# Mutating a nanobody against LSm8

The target is U6 snRNA-associated Sm-like protein LSm8: MSQLMSYVDRRVSVIMNDGRLVVGTLRGLDQMTNIIMQACQERIFSEDDGVEVVNLGLYLIRGDNIAVVGLIDEEADKELDLDALRGEPLTPLTH

The starting nanobody, numbered sequentially along its chain: QVQLQESGGGLVQAGGSLRLSCAAAGRTDGSDAKGWFRQAPGKEREFVGTMLMGPGGAYYADSVKGRFIISRDNAKNTVYLQMNSLKPEDTAVYYCAAAPGEGSPHRGDEYWGQGTQVTVSS

Modelled complex:
């Protein structure tokens, strides 16, 4: 709870329990760790194609569906060539 | 499906107060989060604050923190923005938005009202 508050107004990546990866600007949270993010995009990895970006806009994620939240290094993220990246999609409970 | 209507805008002197309302119609009950945004002429839409359904769920942009208060009346399905100590820099069209949850992960699901003008004179 308190650590996540320090991420407010920062770009974050969220890995959800079902394996989805959502990137967006954190704009609020509640005591149940539900979060609202702005300018969200889902990033979908595949082995054969580049990362597909699905724009979500303003988006609510329930706290019980959050697996990992991390700060985005925006300079490093700008250097990624999403069209060239490949990887297996995440699945629930990776590792 | 979700219809949002802002009201309560107007002309007010600096230092004054206004209360905006955002009434929701349709199927937004339950887990929807609401946000307030604003757009001054020639600028990009700016985040003002959000309200989630759970305890402690209100959060504000630094530029309005301590002056603006978001509240809700669940019986009326309405979210409010109480704006105090208004400054000329607060002049903008104010928008209410509703955020869908991950249970509706499809494209373009966020909803915006048509906006209400707030003008703060010096």
């Amino acid at each position: 709870m308190s650590q996540l508050m320090s991420y407010v107004d920062r770009r974050v990546s969220v890995i959800m329990n079902d394996g989805r990866l959502v990137v967006g600007t954190l704009r609020g949270l509640d005591q149940m760790t539900n979060i609202i993010m702005q300018a969200c995009q889902e990033r979908i990895f595949s082995e054969d194609d580049g990362v597909e970006v699905v724009n979500l806009g303003l988006y609510l994620i329930r706290g019980d569906n959050i697996a990992v939240v991390g700060l985005i290094d925006e300079e490093a993220d700008k250097e990624l060539d999403l069209d060239a990246l490949r990887g297996e999609p995440l699945t629930p409970l990776t590792h | 499906q979700v219809q949002l209507q802002e009201s309560g805008g107007g002309l007010v002197q600096a230092g004054g107060s206004l209360r905006l309302s955002c009434a929701a119609a349709g199927r937004t009950d339950g887990s929807d989060a609401k946000g307030w945004f604003r757009q001054a002429p020639g600028k990009e839409r700016e985040f003002v604050g959000t309200m989630l359904m759970g305890p402690g769920g209100a959060y504000y942009a630094d530029s309005v923190k301590g002056r603006f208060i978001i509240s809700r009346d669940n019986a009326k399905n309405t979210v409010y923005l109480q704006m105090n100590s208004l400054k000329p820099e607060d002049t903008a069209v104010y928008y209410c938005a509703a955020a869908p949850g991950e249970g509706s992960p499809h494209r373009g699901d966020e909803y915006w009202g048509q906006g209400t003008q707030v003008t703060v004179s010096s």

All structures and binding effects here are computed, and confirming them would take experiments.

## 1. What follows from G to S at position 54, G to Y at 57 and A to Q at 99?

The predicted loss is large, and the starting design remains the parent sequence. In that design, the binder's G54 backbone hydrogen-bonds to target D30, G57 grazes the target, and A99 rests against target I36, L58 and Y59. Polar glutamine may suit that greasy patch poorly, but the candidate has no reliable placement to check.

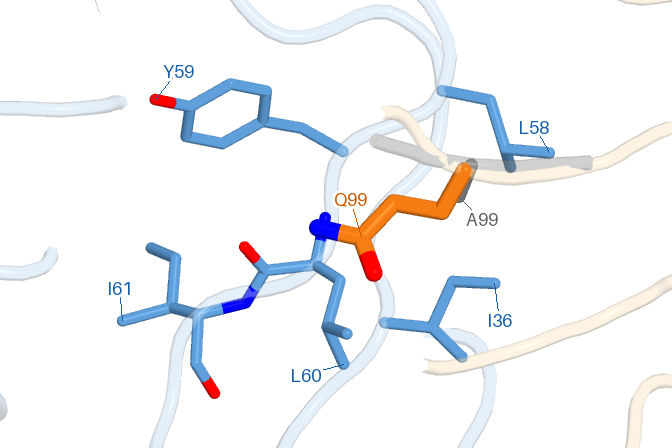
A to Q at position 99, overlaid on the earlier pose near target I36, L58 and Y59, with the old side chain gray, the new one orange and target residues blue. Each close-up shows one of several predicted models, with close polar atoms joined by dashes; only those that persist from model to model count as bonds in the text.

## 2. What about L to F at position 52, P to S at 55 and G to Y at 101?

Computed binding goes up, and this candidate becomes the parent sequence. Binder F52 keeps leucine's contacts with target G28 to D30 and N34 to I36, and also reaches L60. S55 gives up proline's contact and backbone hydrogen bond with target Q31, while Y101 only brushes L60. The broader ring at 52 may help, though no mutation is tested alone.

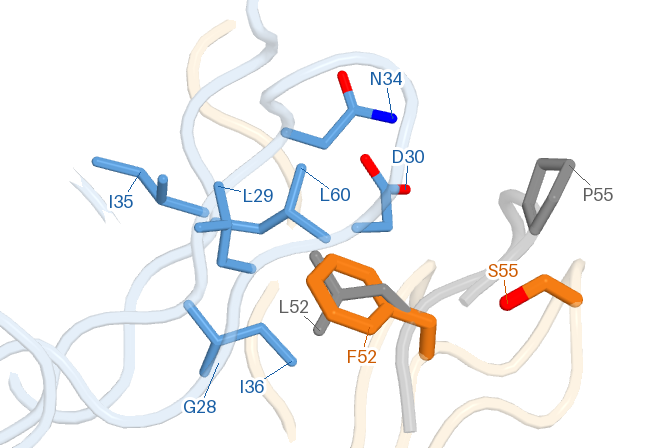
L to F at position 52 and P to S at 55, with target G28 to D30, N34 to I36 and L60.

## 3. How do F to Y at position 52, Y to F at 101, R to L at 107 and D to L at 109 fare?

They are strongly disfavored by the calculation and are dropped. No dependable pose emerges. Tyrosine adds a hydroxyl to the closely surrounded ring at 52, and leucine cannot replace binder R107's salt bridge to target E42. Either could matter; the parent's Y101 and D109 hardly meet the target.

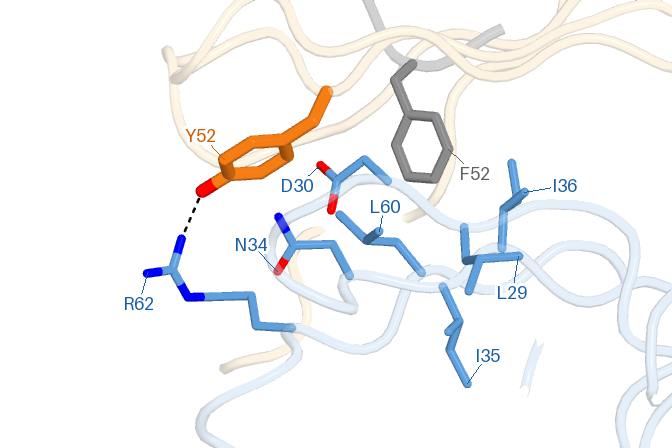
F to Y at position 52, near target L29, N34, I36 and L60.

## 4. What happens with A to F at position 99 and E to N at 102?

Predicted affinity decreases, so the parent sequence stays. Binder F99 gains target I36 and L60 but leaves Y59. N102 keeps several hydrogen bonds, yet loses glutamate's salt bridge to target R20 and its packing against M16. The binder also shifts, perhaps to accommodate the bulky ring.

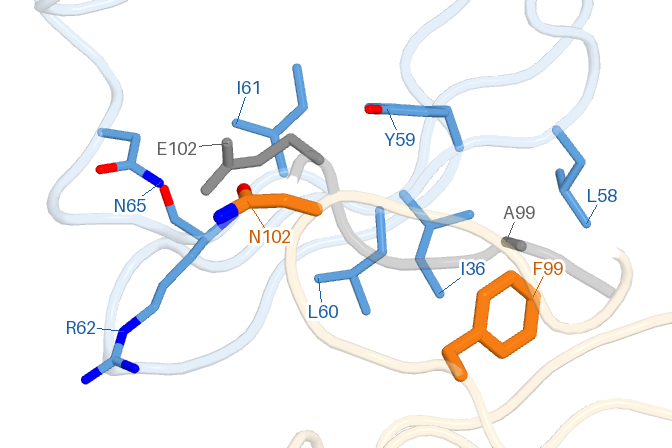
E to N at position 102 and A to F at 99, with target I36, L58 to R62 and N65.

## 5. Where do A to F at position 33 and E to M at 102 lead?

They lead to a predicted loss and are not kept. Binder F33 adds target L60 to alanine's contact with I36. M102 settles among target M16, V22, L56, Y59 and I61, but forfeits the R20 salt bridge and N65 hydrogen bond. The extra nonpolar contact may not repay those polar interactions.

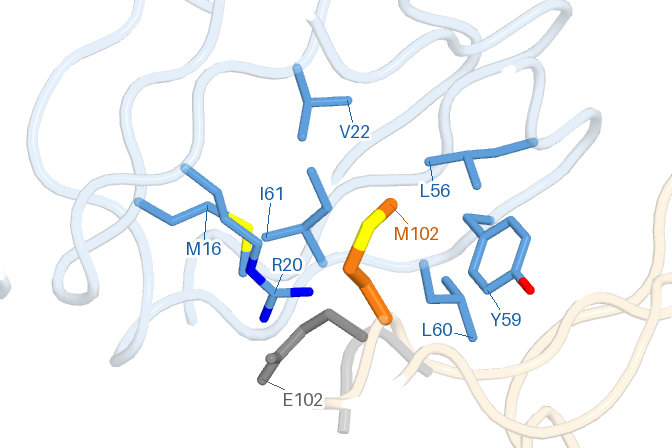
E to M at position 102, among target M16, R20, V22 and Y59.

## 6. What comes of T to W at position 50, F to L at 52, A to V at 99 and E to W at 102?

Computed binding goes down sharply, leaving the parent sequence in place. Binder W50 loses threonine's hydrogen bond to the target R27 backbone, and L52 retains only target N34 and L60. V99 adds L60, while W102 spreads widely but cannot form the R20 salt bridge. The pose moves, suggesting that the tryptophans may be too bulky.

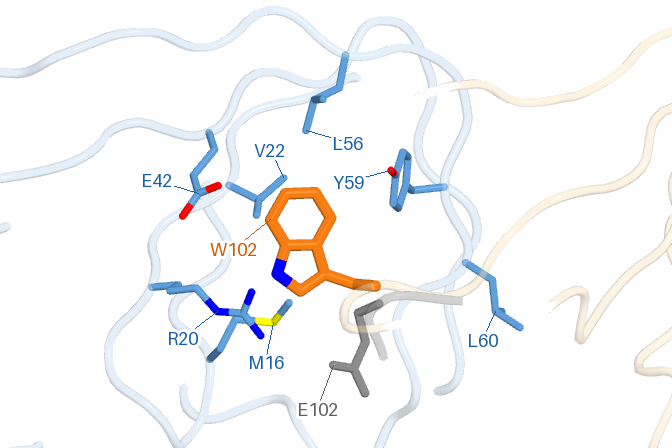
E to W at position 102, near target M16, R20, V22 and E42.

## 7. How about F to W at position 52, Y to R at 59, A to V at 99 and D to S at 109?

The calculation disfavors this candidate, which is set aside. Binder W52 loses target G28, and R59 trades tyrosine's hydrogen bond to target D9 for a salt bridge. V99 adds target I36 and L60, while S109 makes no lasting contact. Binder T50 loses its hydrogen bond to target R27, but the contacts single out no cause.

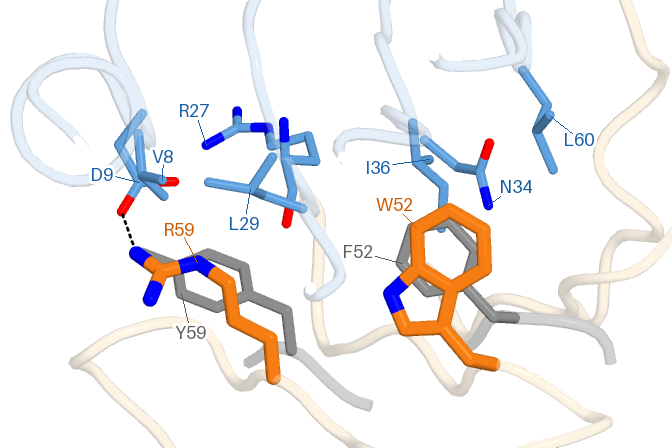
F to W at position 52 and Y to R at 59, with target V8, D9, R27 and I36.

## 8. What do A to T at position 99 and R to F at 107 do?

They bring a large predicted loss and are discarded. Binder T99 keeps target Y59 but loses L58, possibly because its hydroxyl suits the nonpolar surface poorly. F107 merely skims the target and gives up arginine's salt bridge to E42, which may also contribute.

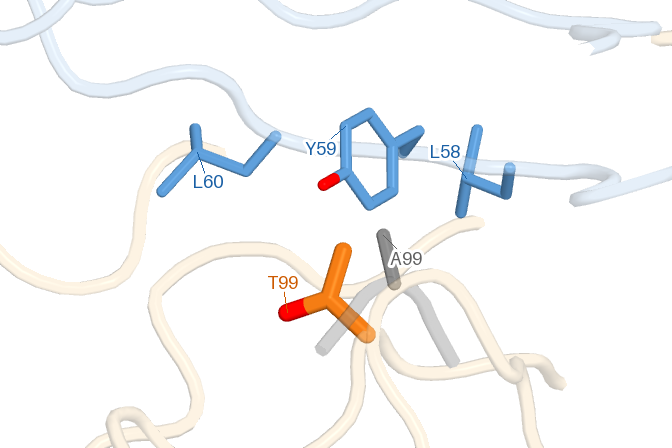
A to T at position 99, beside target L58, Y59 and L60.

## 9. What results from M to L at position 51 and F to R at 52?

Predicted affinity decreases steeply, and the parent sequence stands. The candidate cannot be placed with confidence. Binder M51 only grazes target I36, so the likelier cause is at 52, where a charged side chain replaces a ring lying against target L29, I35 and I36.

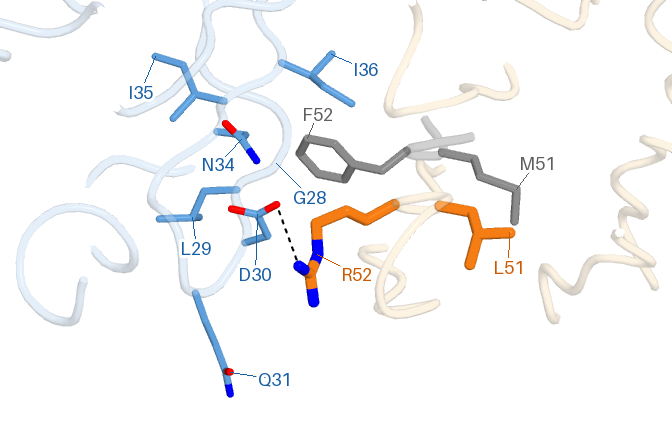
F to R at position 52 and M to L at 51, near target G28 to Q31 and N34 to I36.

## 10. What is the effect of G to I at position 57 and G to N at 108?

The result is a predicted gain, and both mutations enter the parent sequence. Binder I57 rests against target D30, where glycine had no stable contact. N108 only brushes target V54 to L56. Binder Y59 also moves its hydrogen bond from target D9 to the L29 backbone, though that occurs in losing candidates too. The added packing at 57 is a plausible contributor.

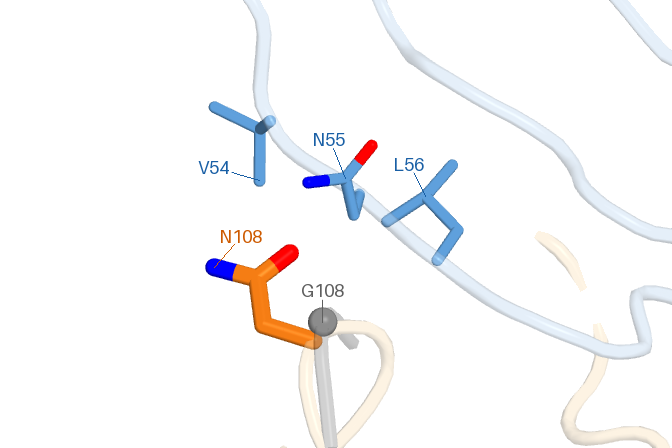
G to N at position 108, beside target V54, N55 and L56.

## 11. What follows from A to V at positions 33 and 99, G to D at 103 and P to T at 105?

The calculation favors this candidate, making it the parent sequence. Binder V33 adds target L60, and V99 adds I36 and L60. D103 and T105 make no persistent contact. Binder Y101 gains a hydrogen bond to target N34, while T50 and P100 lose theirs to the target backbone. The valines plausibly fill space over the hydrophobic patch, although V99 also appears in candidates 6 and 7 and guarantees nothing alone.

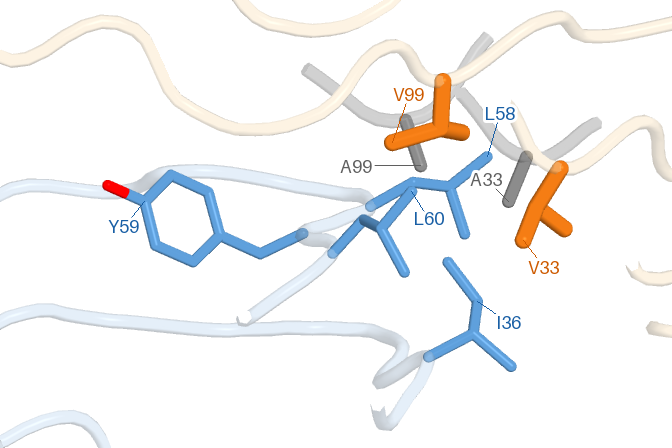
A to V at positions 99 and 33, against target I36, L58, Y59 and L60.

## 12. How do V to I at position 33, Y to L at 59 and E to W at 102 turn out?

Computed binding goes far down, and none is retained. There is no trustworthy pose. Leucine cannot make binder Y59's hydrogen bond to target L29, tryptophan cannot make E102's salt bridge to target R20, and I33 might crowd target I36 and L60. Their shares cannot be separated.

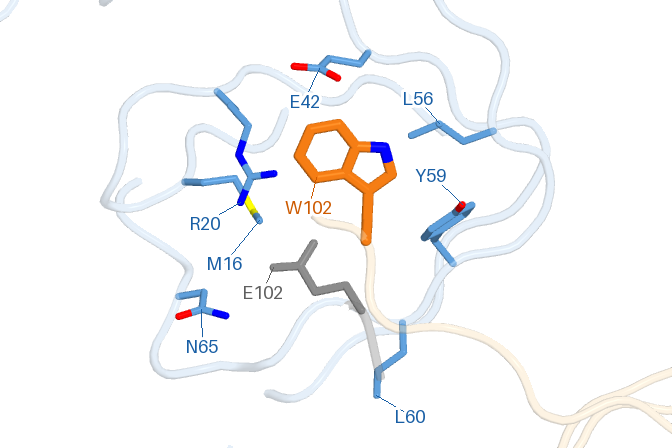
E to W at position 102, near target M16, R20, Y59 and N65.

## 13. What about D to S at position 29 and K to M at 34?

Predicted affinity is essentially unchanged, and the parent sequence stays. Neither binder position holds a target contact before or after. Elsewhere, binder Y101 leaves target N34 and E102 loses its salt bridge, while H106 and R107 engage target R20. These changes may offset one another.

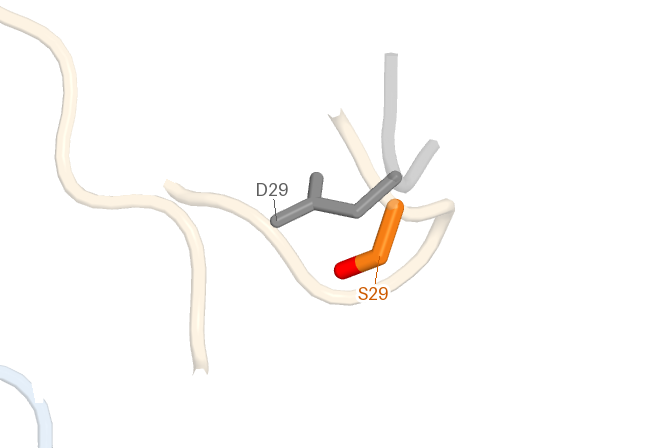
D to S at position 29, with no target residue near enough to draw.

## 14. What happens with D to G at position 32, F to L at 52 and I to L at 57?

A predicted loss follows, so they are not carried forward. Binder L52 no longer reaches target I35 and I36. L57 still meets target D30, and position 32 still only grazes L60. Reduced coverage at 52 seems the likeliest explanation, in keeping with candidate 2.

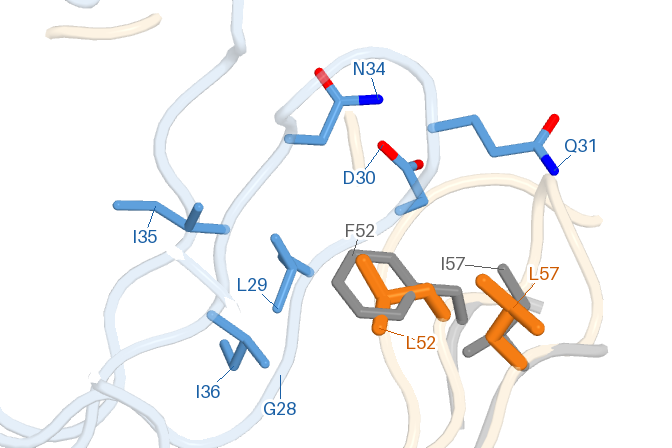
F to L at position 52 and I to L at 57, with target G28 to Q31 and N34 to I36.

## 15. Where do F to I at position 52 and Y to F at 59 lead?

The pair is heavily disfavored by the calculation and is dropped. Binder I52 loses target G28, N34 and I35. F59 keeps tyrosine's packing and adds target M5, but lacks the hydroxyl to hydrogen-bond with the L29 backbone. Both losses may count, as may binder V99's withdrawal from target Y59 and L60.

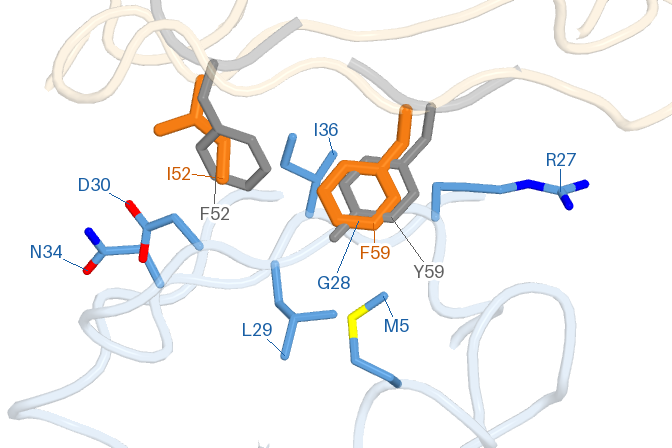
F to I at position 52 and Y to F at 59, with target M5, R27 to D30, N34 and I36.

## 16. What comes of D to E at position 32 and A to T at 97?

Computed binding holds about level, and the parent sequence is kept. Binder E32 skims target L60 as aspartate did. T97 meets target L58 more fully than alanine, but that contact apparently adds little.

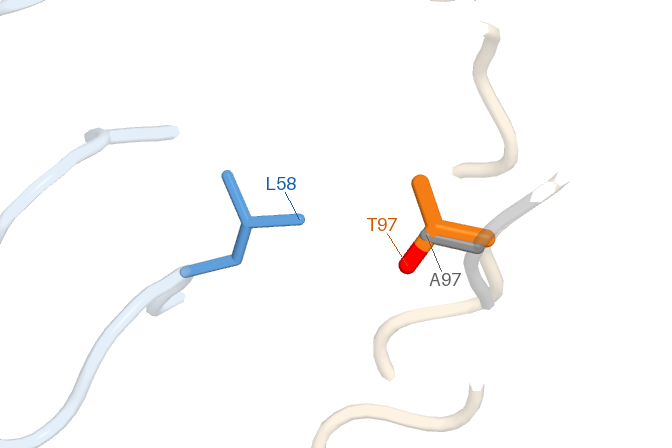
A to T at position 97, beside target L58.

## What does this target want from a binder?

The best design is candidate 11, which also carries the mutations of candidates 2 and 10 and shows a large predicted gain over the start: QVQLQESGGGLVQAGGSLRLSCAAAGRTDGSDVKGWFRQAPGKEREFVGTMFMGSGIAYYADSVKGRFIISRDNAKNTVYLQMNSLKPEDTAVYYCAAVPYEDSTHRNDEYWGQGTQVTVSS

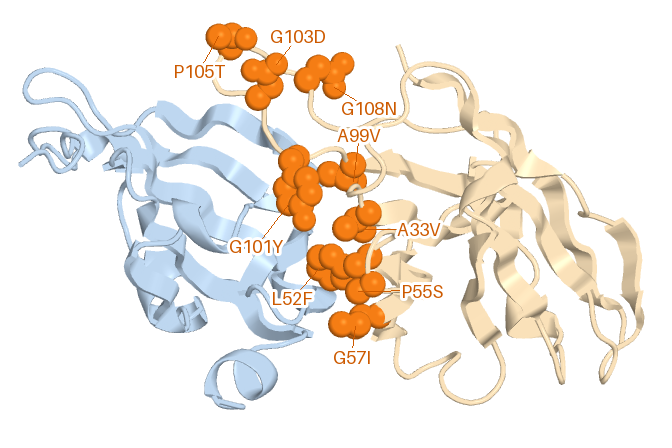
The final complex, with the target pale blue, the binder pale orange and side chains that differ from the start as orange spheres.

Mutations are always tested in groups, so individual preferences are inferences. The predictions favor compact nonpolar side chains, here binder V33 and V99, over the target patch of I36, L58, Y59 and L60. Binder F37, E110 and W112 also surround target L58. Phenylalanine is preferred at 52, spanning target G28 to D30 and N34 to I36, with I57 alongside against D30.

Around that core, the predictions favor polar partners: binder Y59 hydrogen-bonding to the target L29 backbone, Y101 to target N34, and E102 pairing with target R20. They disfavor candidates that replace F52, Y59, E102 or R107, put a polar or aromatic residue at 99, or add tryptophan at the interface. More contacts alone do not ensure better predicted binding.